User: The target is a MliC family protein from Morganellaceae.

Target sequence: MKVAFPDAKTAVMVYSDEIIVLKEAVAASGARYVGENFQLWSNGKNELNLASISEDDAVKGKVAEDKGRTCKLVK

Starting nanobody, numbered sequentially: QVQLVESGGGLVQPRGSLRLSCAASGFTVKNYRMSWYRQAPGKEREMVSTIRASGGRTNYSDSVKGRFTISRDNAKNTVYLHMNSLKPEDTAVYYCNAPIFSYDPWGQGTQVTVSS

The two are predicted to dock like this:
Amino acid sequence: MKVAFPDAKTAVMVYSDEIIVLKEAVAASGARYVGENFQLWSNGKNELNLASISEDDAVKGKVAEDKGRTCKLVK
Amino acid sequence: QVQLVESGGGLVQPRGSLRLSCAASGFTVKNYRMSWYRQAPGKEREMVSTIRASGGRTNYSDSVKGRFTISRDNAKNTVYLHMNSLKPEDTAVYYCNAPIFSYDPWGQGTQVTVSS
């Protein structure tokens, strides 16, 4: 998985040859980003959790029900 | 629990048309992005088309743009791929998918064969 953070409120991911822009979302801890039915969540380590979030949950500001998978950040 | 079942493949002559169906269960296609992929023998699986949950925005690979159309019927919880102007290089097993990572839902696919 390739992800970049152009600023503190934005994540940019490549998924299936598509560029996905995710915006900062409410989180109790760490940094959560939501966009295009994806959720990225970082807890301050070199790891990200990638999950799918339903459109309804994204609109309501809810956390994704999909447990997702964890990826390591590599420079 | 989560399942995708592809159908509608077959043998078709060049310049022919087919409509593929992807029936989903265990989740609502309206709420997720849905994609079609294909895999030809000896090649890696490649993205063909994507439809977004909101607004229905679509995307296509360059190889199928202008010939294939993805659509969704929310009442039937089904995604379609309308394939026109088929070419021998479109021969592959076609899969639909939603990126629900904890389930990783892939079906058996449906074979499309375009004979020369």

Reply: All structures and binding effects here are computed predictions, not measurements.

User: Binder N59, in CDR2, grazes target E18. Would N59Y strengthen the predicted grip?

Reply: No, predicted binding stays roughly where it was, so the starting design remains the parent. Tyrosine rests against E18, but binder P99 loses its backbone hydrogen bond to target S52, perhaps cancelling any gain.

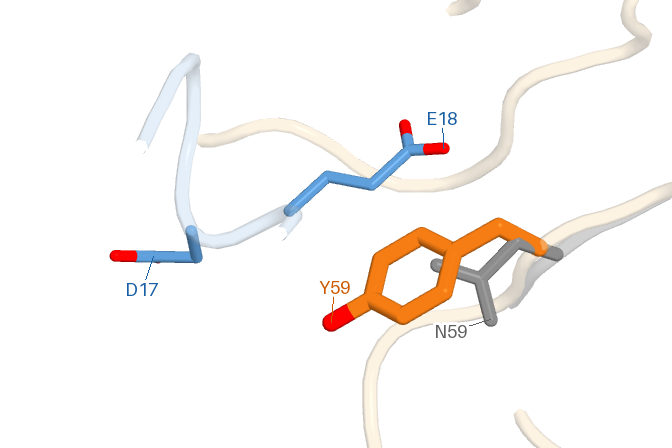
N59Y near target D17 and E18, with the old side chain gray, the new one orange and the target blue. These views use one predicted model apiece and draw its polar contacts as dashes; a bond that most other predictions lack is treated as absent in the text.

User: Binder R52, in CDR2, forms a salt bridge with target E36. Should R52N be avoided?

Reply: Not necessarily; it is predicted to be neutral, and the parent stays. Asparagine hardly reaches E36, suggesting this bridge is dispensable here.

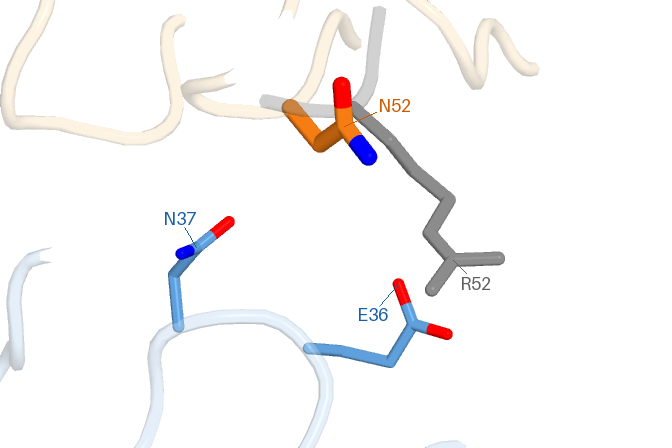
R52N near target E36 and N37.

User: Binder P99, in CDR3, lies against target Y15 and F38, and its backbone bonds to target S52. Evaluate P99Y: better, worse or equivalent?

Reply: Equivalent in the prediction, so it is not kept. Tyrosine meets both rings without the S52 bond. Backbone bonds also shift: binder F101 gains target R69, while binder N31 loses target N37, probably an even trade.

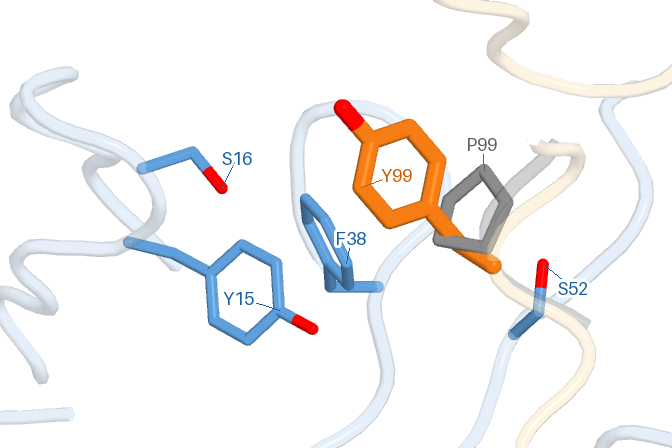
P99Y near target Y15, F38 and S52.

User: Binder S54, in CDR2, hydrogen-bonds to target E55. Assess whether S54R+P99M, which also replaces that proline, damages predicted binding.

Reply: It doesn't; modelled binding is stable, and the parent stands. Arginine pairs with target D56, while methionine contacts target N37, F38 and S52. Binder F101 gains contacts and CDR1 loses some, which may balance out.

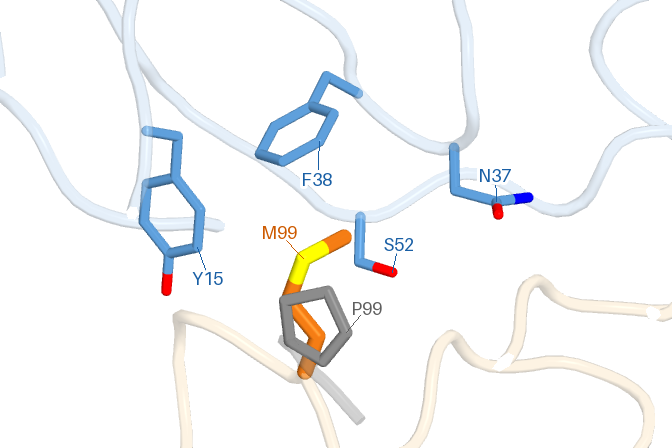
P99M near target Y15, N37, F38 and S52.

User: R52N+A53S changes the binder arginine facing target E36 and the alanine brushing target N37 and E55. Is predicted binding stronger or weaker?

Reply: Neither; it is predicted to be about equal, and the mutant is set aside. Serine hydrogen-bonds to N37 and E55, but the E36 bridge goes, and binder Y32 leaves target S54.

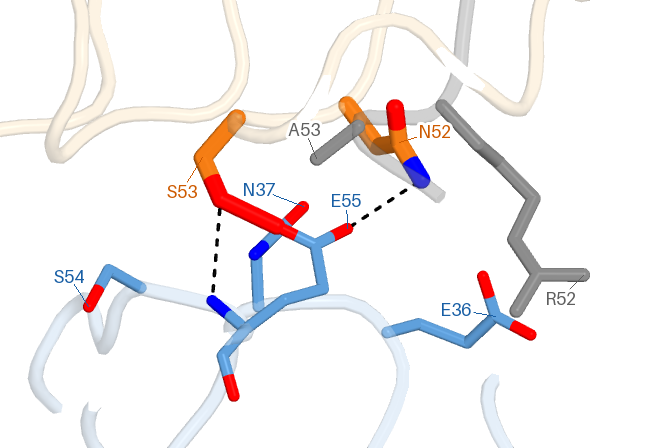
R52N+A53S near target E36, N37, S54 and E55.

User: In CDR1, Y32 lies along target S52, I53 and S54, while R33 bridges target E18 and E36 and touches F38. Does Y32P+R33A leave predicted affinity intact?

Reply: No, predicted affinity drops, so the parent stays. The mutant has no reliable modelled placement. Losing the charge pairs, losing the ring or constraining the loop with proline could each be responsible.

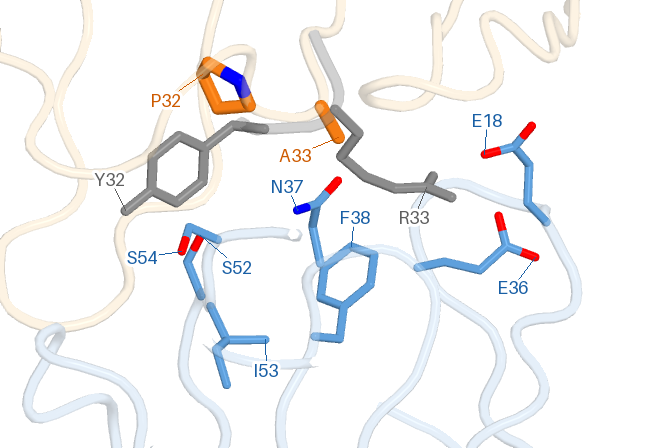
Y32P+R33A with target E18, E36, F38 and S52.

User: Back to the binder proline against target Y15 and F38: would P99V strengthen the predicted grip?

Reply: Yes, predicted binding strengthens, and this mutant becomes the parent. Valine keeps Y15 and the backbone bond to target S52. Binder F101 now meets S52 and binder A53 bonds to target N37, although CDR1 loses contacts. Since tyrosine and methionine gave no gain, a compact, branched side chain may seat the loop best.

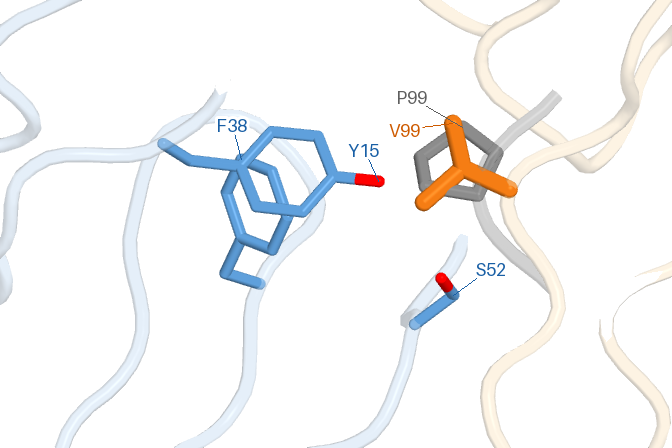
P99V near target Y15, F38 and S52.

User: Binder S102, in CDR3, hydrogen-bonds to target D66 through both backbone and side chain. Should S102Q be avoided?

Reply: No, it boosts predicted binding and is carried forward. The backbone bond remains, and glutamine's extra length probably helps by letting it lie against target K67 and bond to that residue's backbone.

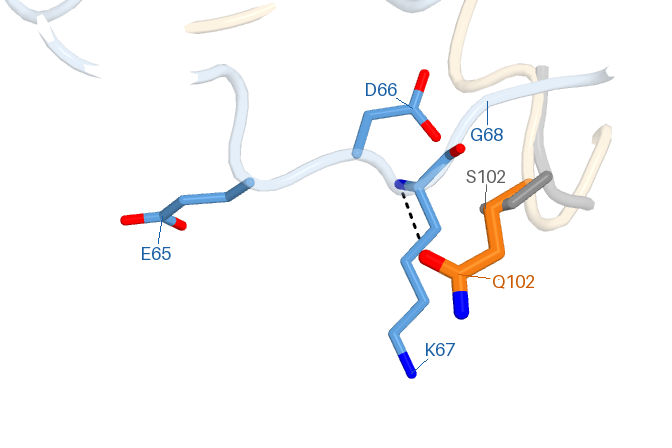
S102Q near target D66 and K67.

User: Binder R52 bridges target E36, and binder A53 touches target N37 with a backbone bond. Evaluate R52K+A53S: better, worse or equivalent?

Reply: A better binder in the prediction, and the new parent. Lysine keeps the bridge, and binder R57 adds another to E36. Serine adds hydrogen bonds to N37 and the backbone of target E55. This polar network plausibly helps, but neither change can be credited alone.

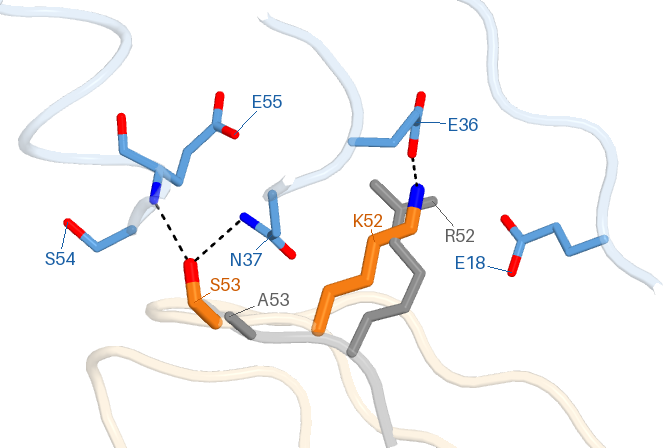
R52K+A53S near target E36, N37 and E55.

User: Binder S54 now only skims target E55 and D56. Assess whether S54G damages predicted binding.

Reply: It doesn't; modelled binding holds steady, and the parent is unchanged. Binder G55 gains a backbone bond to E55 while binder S53 loses its side-chain bond to target N37, apparently a fair exchange.

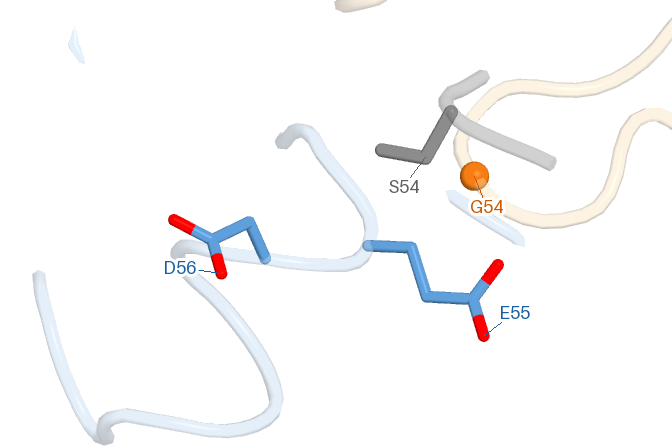
S54G near target E55 and D56.

User: Binder N31, in CDR1, rests on target S54. Pick the word for N31T's predicted binding: stronger or weaker?

Reply: Neither; it is computed to be about equal and is not kept. Threonine only brushes target I53 and S54, so the asparagine's contact probably matters little.

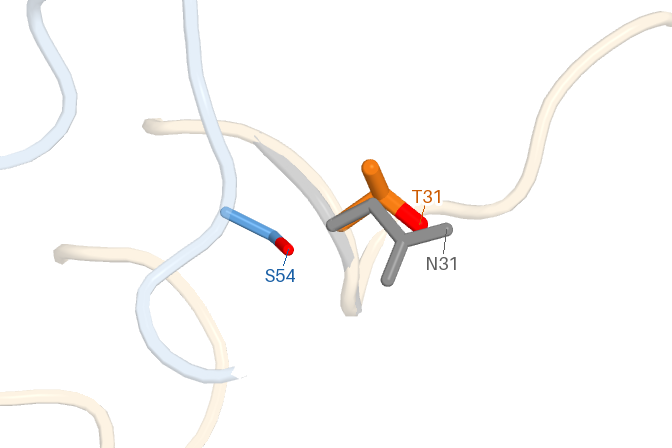
N31T near target S54.

User: Binder S53 touches target S54 and bonds to target N37 and the E55 backbone. Does S53H leave predicted affinity intact?

Reply: No, predicted affinity falls, and serine stays. Histidine still bonds to E55 and, through its backbone, to N37, but binder K52 loses its bridge to target E36. The ring may be too bulky for this polar network.

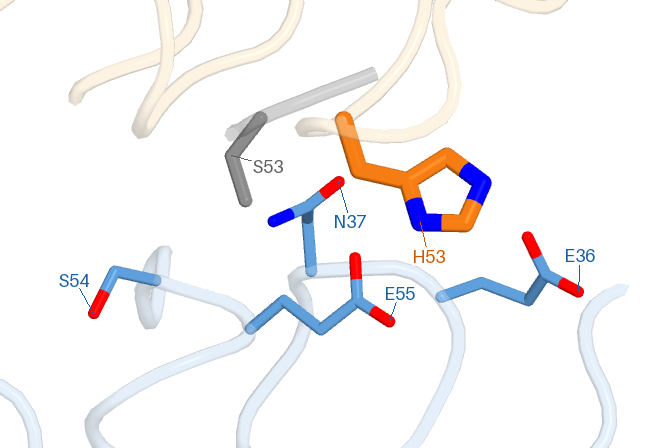
S53H near target E36, N37, S54 and E55.

User: Binder V99 touches target Y15 and bonds to target S52 through its backbone. Would V99P strengthen the predicted grip?

Reply: No, it greatly weakens the predicted grip, so valine stays. Proline touches target Y15 and F38, but the S52 bond disappears, as does binder F101's contact with S52. Proline made that bond in the starting design, so its rigid ring may simply suit this parent's loop less well.

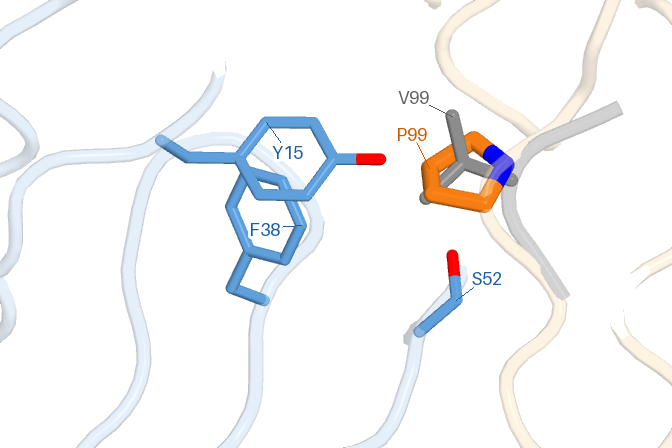
V99P near target Y15, F38 and S52.

User: Binder N31 touches target S54, and binder Q102 bonds to target D66 and K67. Should N31S+Q102D be avoided?

Reply: Yes, predicted binding drops, and the parent stands. Serine makes only glancing contact. Aspartate loses the K67 backbone bond and brings negative charge close to D66. Repulsion is a likely cause, though the two changes are not separated.

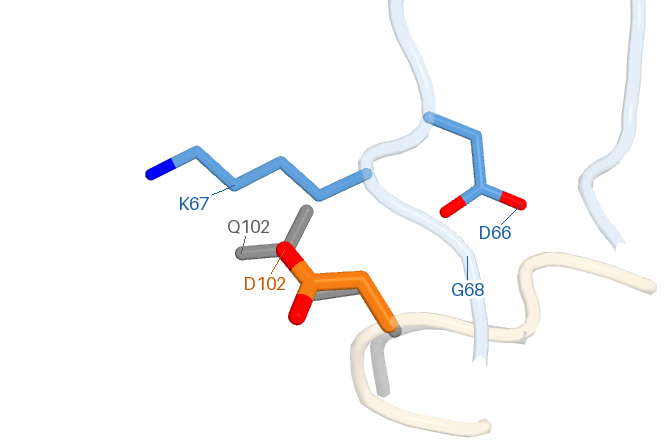
Q102D near target D66, K67 and G68.

User: Binder Y32 now leans on target S52. Evaluate Y32W: better, worse or equivalent?

Reply: A much worse binder in the prediction, so tyrosine stays. Tryptophan reaches target N37, S52, I53 and S54, and binder N31 gains hydrogen bonds. However, binder R33 loses its bond to the target E36 backbone, and binder S53 its backbone bond to N37. The larger ring may push these neighbours out of place.

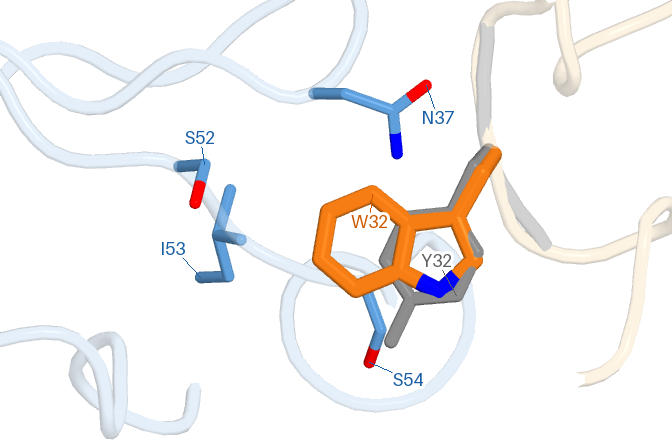
Y32W near target N37, S52, I53 and S54, with the old binder laid onto the new pose.

User: Binder S54 skims target E55 and D56, and binder N59 has no lasting contact. Assess whether S54G+N59V damages predicted binding.

Reply: It doesn't; predicted binding improves, making this the parent. Glycine grazes target E55, valine grazes target E18, and binder S53 trades its side-chain bond to target N37 for packing. S54G alone was neutral, which points to valine or the combination, but the contacts don't explain the gain.

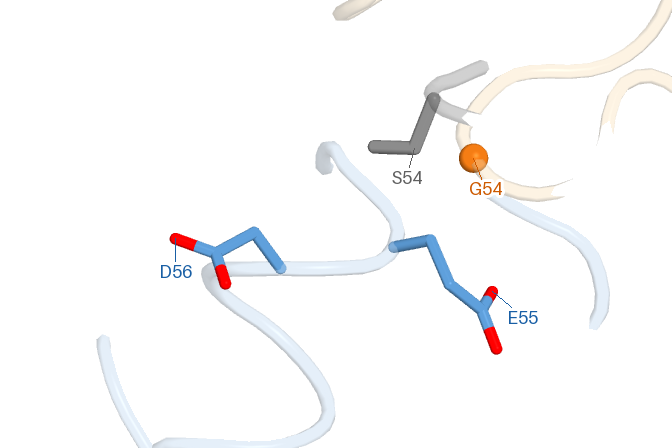
S54G near target E55 and D56.

User: Binder D104, in CDR3, has no consistent target contact. Is D104Y's predicted binding stronger or weaker?

Reply: Much weaker in the prediction, so aspartate stays. No dependable pose emerges, leaving no contacts to explain why. The aspartate might support CDR3's shape.

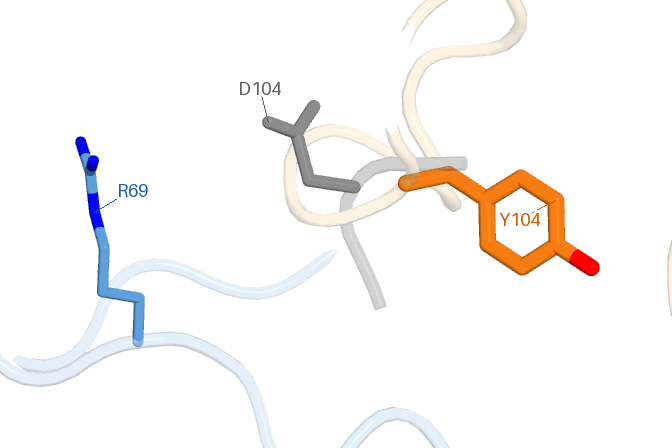
D104Y with target R69.

User: Which design is best overall?

Reply: The one carrying R52K+A53S+S54G+N59V+P99V+S102Q. It is predicted to bind far better than the start, with a confidently modelled interface.

Final sequence: QVQLVESGGGLVQPRGSLRLSCAASGFTVKNYRMSWYRQAPGKEREMVSTIKSGGGRTVYSDSVKGRFTISRDNAKNTVYLHMNSLKPEDTAVYYCNAVIFQYDPWGQGTQVTVSS

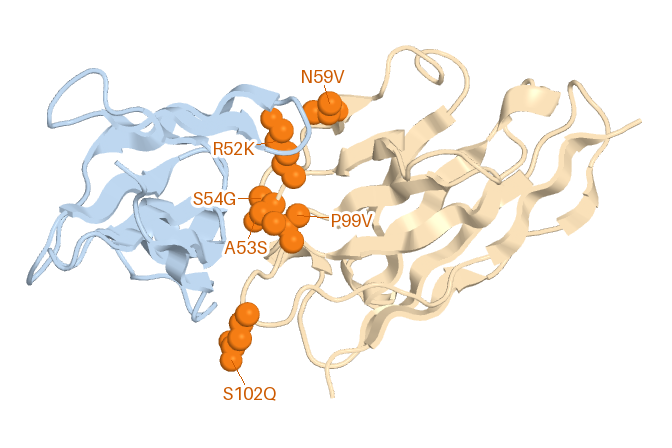
The final complex, with the target pale blue, the binder pale orange and changed side chains as orange spheres.

User: What does this target want from a binder?

Reply: The predictions favor a hydrophobic CDR3 next to positive charges. Binder F101, never varied, sets its ring among target Y15, F38, L50, A51, S52, G68 and R69. Beside it, compact V99 meets target Y15, and long, uncharged Q102 bonds to target D66 and K67. Binder R33 and K52 pair with target E18 and E36, with binder R57 also reaching E36, although the charge at 52 was dispensable early on. Small, polar binder S53 fits against target N37 and E55, and binder Y32 rests on target S52.

Binder positions 31 and 54 look more tolerant, and valine at 59 is favored alongside glycine at 54. The predictions argue against proline at 99, larger rings at 32 or 53, replacing Y32 and R33 together, tyrosine at 104, and probably negative charge at 102.